The starting design is an antibody Fv, modelled with the loops of both its heavy chain (HC) and light chain (LC) against an FeS cluster biogenesis domain-containing protein from Carnobacteriaceae.

Target sequence: MFLTLTDTAIERLKKIQEQHSGQIALYYNRITGGYACGIVGTFSLKLLTSPSEELNDTIDSTIGKIAVQKERLNDLSENVVLDYKKSKNSLILRSDAGLINDDVTVLDNDNNKLF

Starting design: VH: QVQLVQSGAEVKKPGASVKVSCKAFGYNFTDYEIHWVRQAPGQGLEWVGWILLRRGRTNYAQKFQGRVTMTRDTSISTAYMELSRLRSDDTAVYYCARDDLLLNLFDIWGQGTMVTVSS VL: DIQMTQSPSSVSASVGDRVTIACRASESIFFFLNWYQQRPGKAPQLLIYAADSLASGVPSRFSGSGSGTDFTLTINSLQPEDFATYYCQQYLTEDHTFGGGTKLEIK

Computed backbone of the complex, before any changes:
């Protein structure tokens, strides 16, 4: 499993890290209050500043080792790409199987939205 | 090639201040952080703080809060560390090291600057 | 602050020996650990990053392992140029704490 970060995604993440410290992790964020009958979640980025029991495994990436949730590895394909679309000011996560999230948020260690 | 070159050795009296410089060569200065790490004679490495070179944002180890100031001059690709109210236990070699914002590893180190504080 | 404890503080070994150096964090730092080598009179140099990844140009006789709180640096087939002090460093938190160092002396 490999996460490719495009040059534009890297540039955007560096801008975020100018204001907010932390180690980048690929984090499945549960969003309460699903539309059908359950909890809906999607992948975000998290800037870690303290230990996390949830982030307990790793994947390789363009920027080296990235922390992930072991239980969510099956939700990812062998190749995943994080891109930034400047026209939409959005981080985009894609896999071999298609789009995962077209508006990837960046969270702090306490799950507060930073981007 | 890619390197960090520091200012020369300093001898200071207790209560004085010292300002150490760290000049970067061979890479895009503002794309990185500069960390300062010191080493007292015969002792281990001690992290002092970092400065984000593009915006000048800093973070200092708690031990040095109120006594250390890190600055930079991007026009000459140079970072500075100033330590005030010097004590004899501030005697150390002071290193600068570059850190990539995303990788968090010190791949390039300056040669070190010996600061001696003696009465 | 996360405190980093290295052991042993020093070790003597012969050329060709296998040496292990331990580093323990006071709280889990997952894989956010680097190893540095410092030869006498020189600045430190990056050896291992992210607990187990060799830095560019580092010989394959060096390896890192561990995650969480317990980490190990291993040198297989010790060479004369490996005479140095070795430091671990955590970078999970903003304050990037170093271990106390392990001095490796060649017999």
């Amino acid at each position: 499993m490999f996460l490719t970060l495009t040059d534009t995604a890297i540039e955007r993440l560096k801008k975020i890290q100018e204001q907010h410290s932390g180690q980048i992790a690929l984090y499945y964020n549960r969003i309460t209050g699903g539309y059908a009958c359950g909890i809906v979640g999607t992948f975000s980025l998290k800037l870690l500043t303290s230990p996390s029991e949830e982030l307990n495994d790793t994947i390789d990436s363009t920027i080296g080792k990235i922390a992930v949730q072991k239980e969510r590895l099956n939700d990812l394909s062998e190749n995943v790409v994080l891109d930034y679309k400047k026209s939409k000011n959005s981080l985009i996560l894609r896999s071999d199987a298609g789009l995962i999230n077209d508006d990837v948020t960046v969270l702090d260690n306490d799950n507060n939205k930073l981007f | 090639q890619v390197q960090l070159v520091q200012s020369g050795a300093e001898v200071k009296k207790p209560g004085a201040s010292v300002k150490v410089s760290c000049k970067a060569f061979g890479y895009n200065f503002t794309d990185y952080e500069i960390h300062w790490v010191r080493q007292a004679p015969g002792q281990g490495l001690e992290w002092v703080g970092w400065i984000l070179l593009r915006r000048g944002r800093t973070n200092y180890a708690q031990k040095f809060q109120g006594r250390v100031t890190m600055t930079r001059d991007t026009s000459i690709s140079t970072a500075y560390m100033e330590l005030s109210r010097l004590r004899s236990d501030d005697t150390a070699v002071y290193y600068c090291a570059r850190d990539d914002l995303l990788l968090n590893l010190f791949d390039i180190w300056g040669q070190g600057t010996m600061v001696t504080v003696s009465s | 602050d996360i405190q980093m404890t290295q052991s042993p503080s020093s070790v003597s070994a012969s050329v060709g020996d296998r040496v292990t150096i331990a580093c323990r964090a006071s709280e889990s730092i997952f894989f956010f650990l680097n190893w540095y080598q410092q030869r006498p009179g020189k600045a430190p140099q990056l050896l291992i990053y992210a607990a187990d990844s060799l830095a560019s140009g580092v010989p394959s006789r060096f390896s890192g392992s561990g995650s969480g709180t317990d980490f190990t640096l291993t040198i297989n087939s010790l060479q004369p140029e490996d005479f140095a002090t070795y430091y671990c460093q955590q970078y999970l938190t903003e304050d990037h704490t170093f271990g106390g160092g392990t001095k490796l002396e060649i017999k």

Residues are numbered sequentially along each chain, not by an antibody scheme. HC CDR2 lies against the target's helical residues Gln17, Glu18 and Gln19, while HC CDR3 reaches Ile10, Lys14, Gln23 and Ile63. The LC covers target strand residues including Gln23, Leu48, Thr58, Lys65 and Ala67, along with loop residues such as Ser21 and Pro51. All structures and binding effects here are computed estimates, and none has been tested by experiment.

LC Phe32 rests against target Gln23 and Leu48, and LC Tyr91 meets Gln23 through packing and a backbone hydrogen bond. What happens in a mutant carrying LC F32H and Y91H?

Result: Predicted affinity decreases, and the starting design remains the running best. His91 keeps the backbone bond and adds a hydrogen bond to Gln23, but His32 no longer reaches Leu48, and HC Arg57 loses its bond to the target's Gln17 backbone. The smaller, more polar rings probably cover this patch less well, though neither change can be blamed alone.

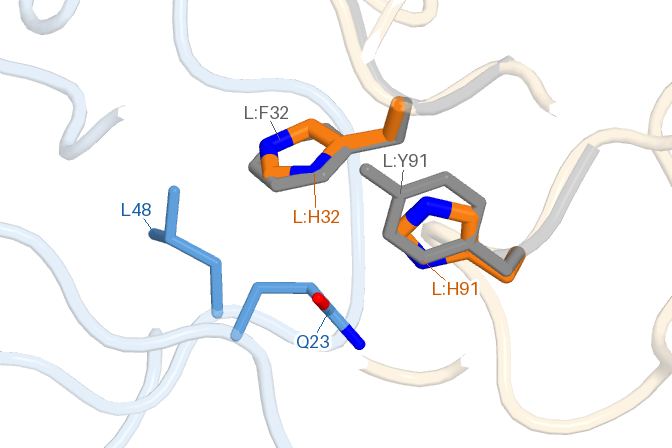
LC F32H and Y91H beside target Gln23 and Leu48, with old side chains in gray, new ones in orange and target residues in blue. These views use one predicted model apiece and draw its polar contacts as dashes; the description keeps to bonds found in a majority of the models.

How does LC F32Y fare, adding a hydroxyl to the ring that touches target Gln23 and Leu48?

Result: The modelled interaction gets stronger, and this mutant becomes the running best. Tyr32 touches the same residues, so the contacts do not explain the gain. A full-sized ring with a polar tip may suit a site that is partly hydrophobic and partly polar.

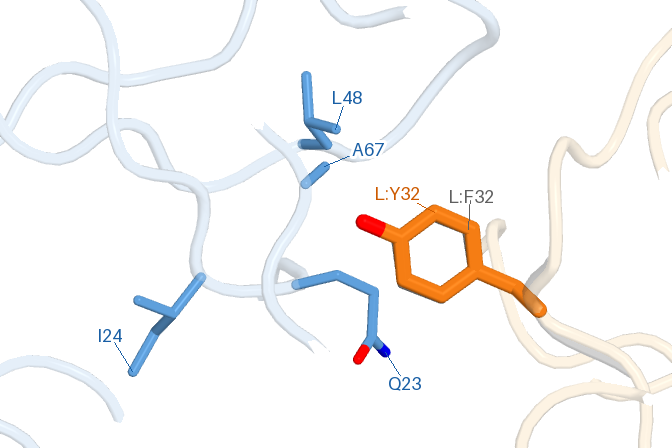
LC F32Y with target Gln23, Ile24, Leu48 and Ala67.

LC Tyr91 lies against target Gln23 and also makes a backbone hydrogen bond to it. What follows when LC Y91A removes the ring?

Result: Computed binding goes down sharply, so Tyr91 stays. The backbone bond survives, but the packing is lost and the binder shifts, separating HC Arg57 from the target's Glu18 backbone and HC Leu102 from target Ile63. The ring appears to help seat the whole Fv.

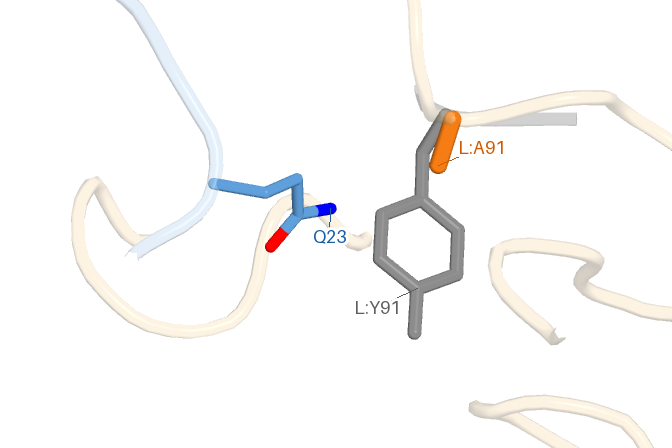
LC Y91A next to target Gln23.

HC Glu33, in CDR1, has no lasting contact with the target. What is the effect of HC E33T?

Result: The change is computed to be favorable and joins the running best. Thr33 makes no lasting contact either, so the interface offers no direct explanation. Removing a negative charge might help the neighboring loops settle.

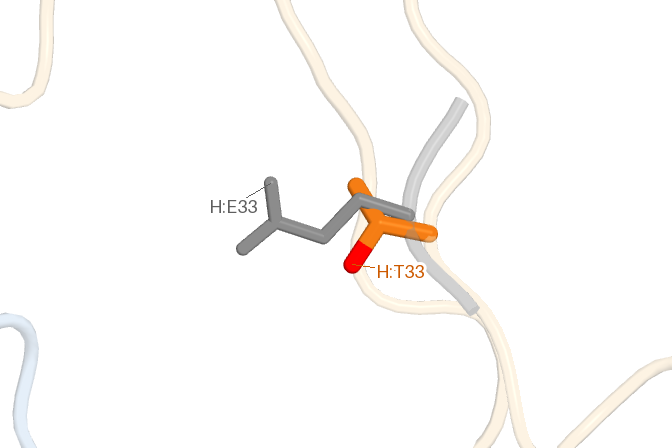
HC E33T, with no target residue near enough to be drawn.

HC Leu103 sits against target Ile63, a loop residue. What does the bulkier side chain of HC L103W do?

Result: Predicted affinity is essentially unchanged, and the running best keeps leucine. Trp103 spreads across target Thr62, Ile63 and Gly64. There seems to be room for a large ring here, but wider contact brings no computed benefit.

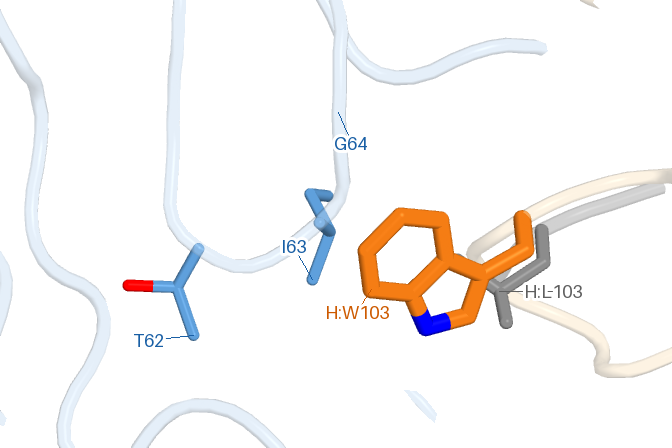
HC L103W with target Thr62, Ile63 and Gly64.

HC Leu102 touches target Ile10, Lys14 and Ile63, while LC Phe31 covers target Thr58, Lys65 and Ala67. How does a mutant with HC L102E and LC F31I compare?

Result: It is far less likely to bind, by the model, and neither change is kept. Glu102 forms a salt bridge with Lys14 and still touches Ile10, but leaves Ile63, and Ile31 reaches only Lys65. HC Asp100 and Leu101 lose their hold on Lys14, and LC Ala50 loses its backbone bond to Lys65, although LC Leu92 gains contact with target Leu48. The new carboxylate may compete with Asp100 while isoleucine covers less of the strands, but the two effects cannot be separated.

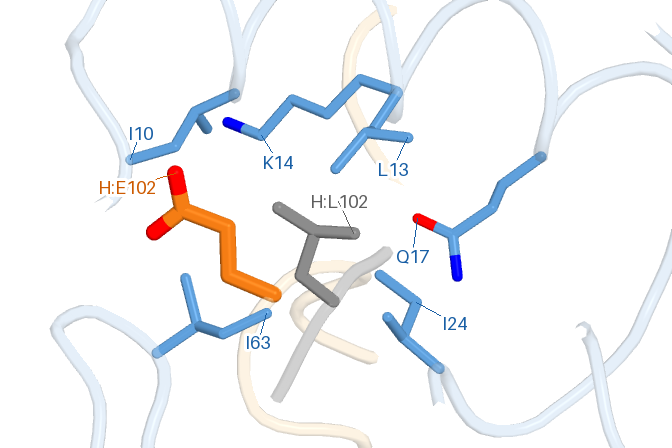
HC L102E among target Ile10, Leu13, Lys14, Gln17, Ile24 and Ile63.

LC Leu92 lies along the target loop at Thr49, Ser50 and Pro51. What comes of LC L92H?

Result: The modelled interaction gets much weaker, and leucine is retained. His92 touches only Pro51. Elsewhere, HC Leu101 gains contact with target Gln17, but HC Asp31 comes close to the like-charged target Glu18. HC Leu52 leaves Glu18, HC Asn104 loses its bond to target Gln23, and LC Glu94 stops packing against target Ser21. A flat, polar ring probably fits this loop poorly and disturbs distant contacts.

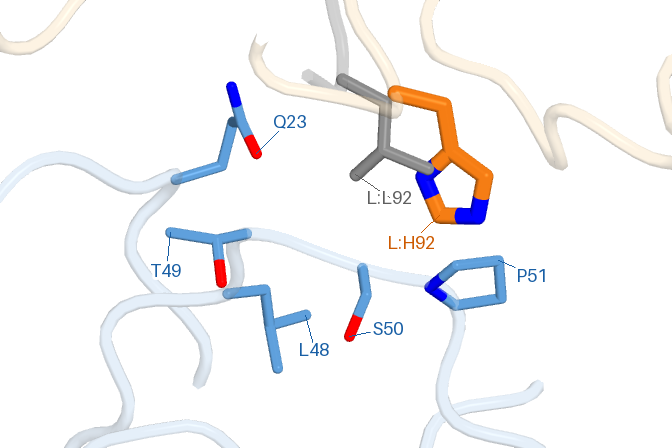
LC L92H with target Gln23, Leu48, Thr49, Ser50 and Pro51.

HC Arg54 rests on target Glu18 and forms a salt bridge with it, and HC Arg55 touches target Gln19. Where do HC R54F and R55K together leave the design?

Result: Computed binding holds about level, and the running best keeps both arginines. Phe54 lies on Glu18 without a salt bridge, and Lys55 only grazes Glu18 and Gln19. At target Ser21, HC Trp50 gains a contact as HC Arg57 loses a hydrogen bond. The salt bridge seems dispensable, perhaps because water competes for these charges.

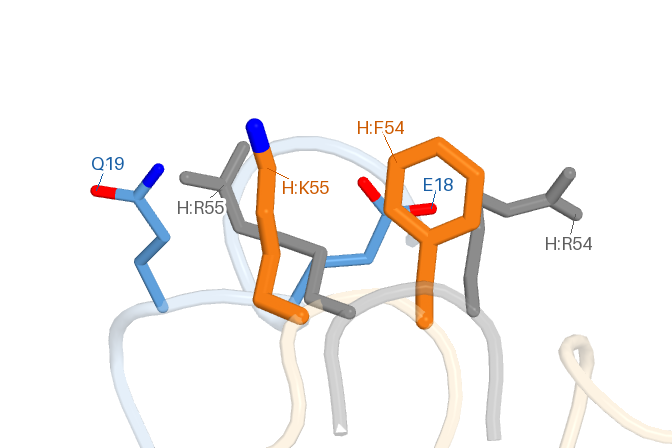
HC R54F and R55K facing target Glu18 and Gln19.

HC Arg57 hydrogen-bonds to target Ser21 and the backbone of Gln17 and Glu18, and it leans on Gln19. What happens when HC R57A trims it to a methyl group?

Result: The mutant is about as likely to bind, by the model, and is not carried forward. Ala57 has no persistent contact with the target. The arginine's bonds may only just repay the cost of ordering a long side chain and stripping water from it.

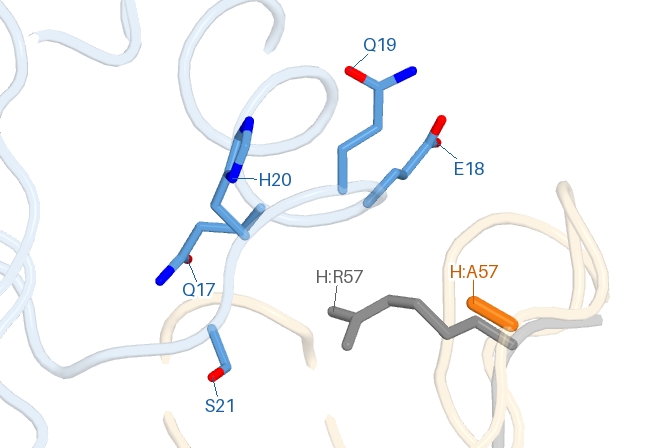
HC R57A with the target stretch from Gln17 to Ser21.

What if HC R57T instead puts a short polar side chain in place of that arginine, with its contacts to target Gln17, Glu18, Gln19 and Ser21?

Result: Predicted affinity stays about the same, as does the running best. Thr57 merely brushes Glu18. Together with the alanine mutant, this suggests that position 57 adds little despite its extensive contacts.

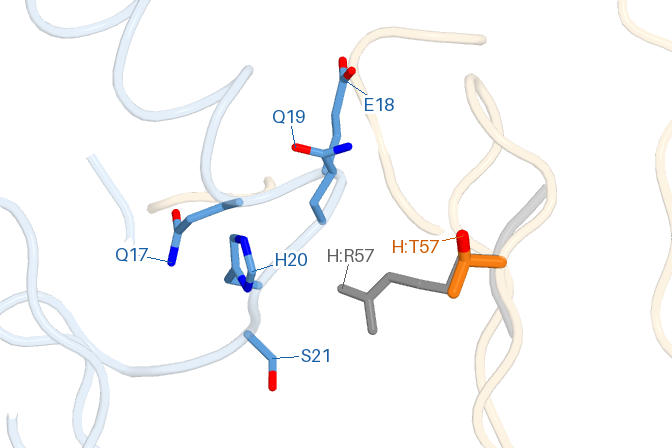
HC R57T with target Gln17, Glu18, Gln19, His20 and Ser21.

HC Asn104 hydrogen-bonds to target Gln23, and LC Glu94 both bonds to and lies against target Ser21. What is the joint effect of HC N104T and LC E94D?

Result: The pair is computed to be neutral, and the running best stands. Thr104 and Asp94 each preserve the hydrogen bond, though the shorter acid gives up the packing on Ser21. Similar polar groups can apparently fill these roles.

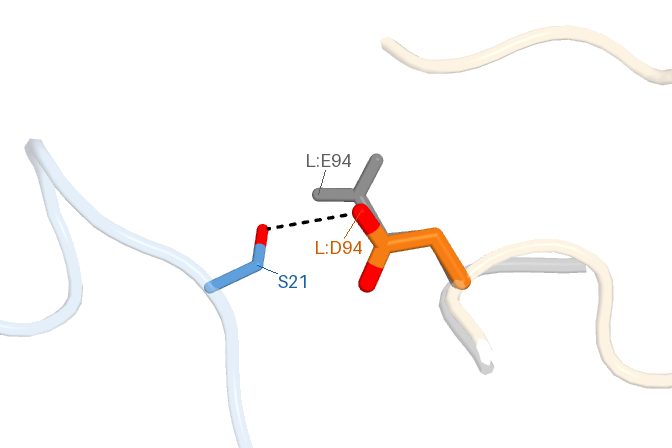
LC E94D next to target Ser21.

HC Leu52 rests against target Glu18, and HC Asn104 bonds to target Gln23. How does the design respond to HC L52K combined with N104T?

Result: Predicted affinity increases, and both changes enter the running best. Lys52 still lies on Glu18 and adds a hydrogen bond to the target's Gln17 backbone, while Thr104 keeps the Gln23 bond. HC Arg54 trades its Glu18 salt bridge for a backbone hydrogen bond, and HC Arg57 exchanges its bond to target Ser21 for one to the Gln19 backbone. Lysine plausibly suits this helix because its carbon chain can pack while its amine reaches a carbonyl. It is never tried alone, however, so the gain belongs to the pair.

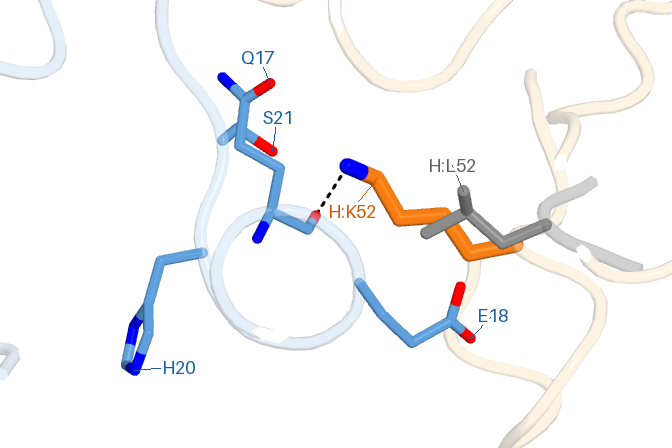
HC L52K with target Gln17, Glu18, His20 and Ser21.

LC Phe31 spans target Thr58, Lys65 and Ala67. What does LC F31D do by placing an acid near that lysine?

Result: Computed binding goes down steeply, and Phe31 is kept. Asp31 forms a salt bridge with Lys65, but the packing across the strands disappears, as does the backbone bond from LC Ala50 to Lys65. That lysine already pairs with LC Asp52, and another charge probably cannot replace the ring's broad surface.

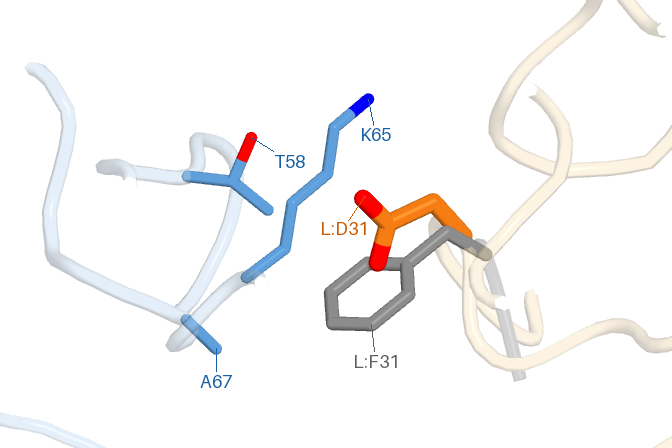
LC F31D with target Thr58, Lys65 and Ala67.

HC Arg54 now meets target Glu18 through packing and a backbone hydrogen bond. How does HC R54K compare?

Result: The modelled interaction is about as strong as before, and arginine stays. Lys54 makes the same contacts. Since phenylalanine is also tolerated alongside R55K, the exact side chain here seems to matter little.

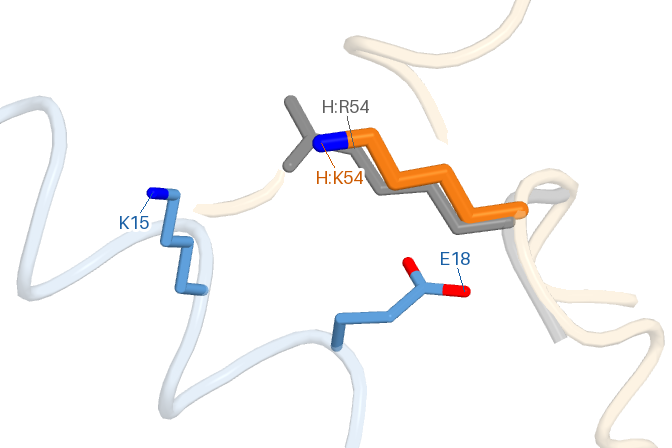
HC R54K with target Lys15 and Glu18.

The best design overall carries LC F32Y with HC E33T, L52K and N104T. Its predicted affinity is far higher than that of the starting design, and its interface is modelled with confidence.

Final design: VH: QVQLVQSGAEVKKPGASVKVSCKAFGYNFTDYTIHWVRQAPGQGLEWVGWIKLRRGRTNYAQKFQGRVTMTRDTSISTAYMELSRLRSDDTAVYYCARDDLLLTLFDIWGQGTMVTVSS VL: DIQMTQSPSSVSASVGDRVTIACRASESIFFYLNWYQQRPGKAPQLLIYAADSLASGVPSRFSGSGSGTDFTLTINSLQPEDFATYYCQQYLTEDHTFGGGTKLEIK

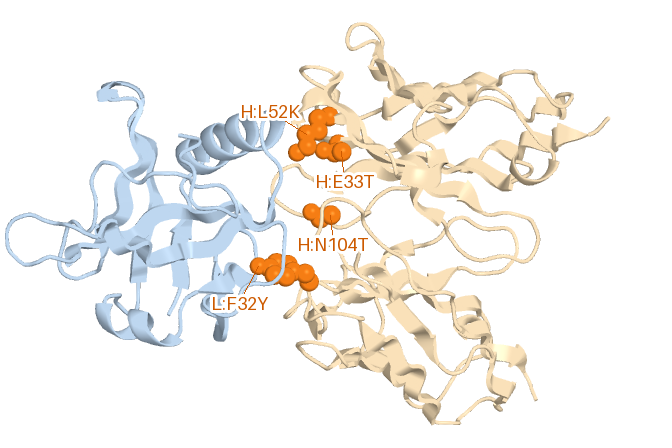
The whole final complex, with the target in pale blue, the binder in pale orange and the side chains that differ from the start as orange spheres.

Against this target, the predictions favor broad aromatic and nonpolar packing from the LC: Phe31 across target Thr58, Lys65 and Ala67, Tyr32 on Gln23 and Leu48, Tyr91 on Gln23, and Leu92 at the Pro51 loop. On the HC, they favor threonine over glutamate at 33, and Lys52 at the target's Gln17 and Glu18 combined with Thr104 at Gln23. They also support keeping HC Leu102 near target Ile10 and HC Asp100 paired with target Lys14, though that evidence comes from a double mutant. HC positions 54, 55, 57 and 103 and LC position 94 tolerate the replacements tried. The changes to avoid are those that swap the main packing residues for alanine, histidine or an acid, which lower computed binding even when a new hydrogen bond or salt bridge appears.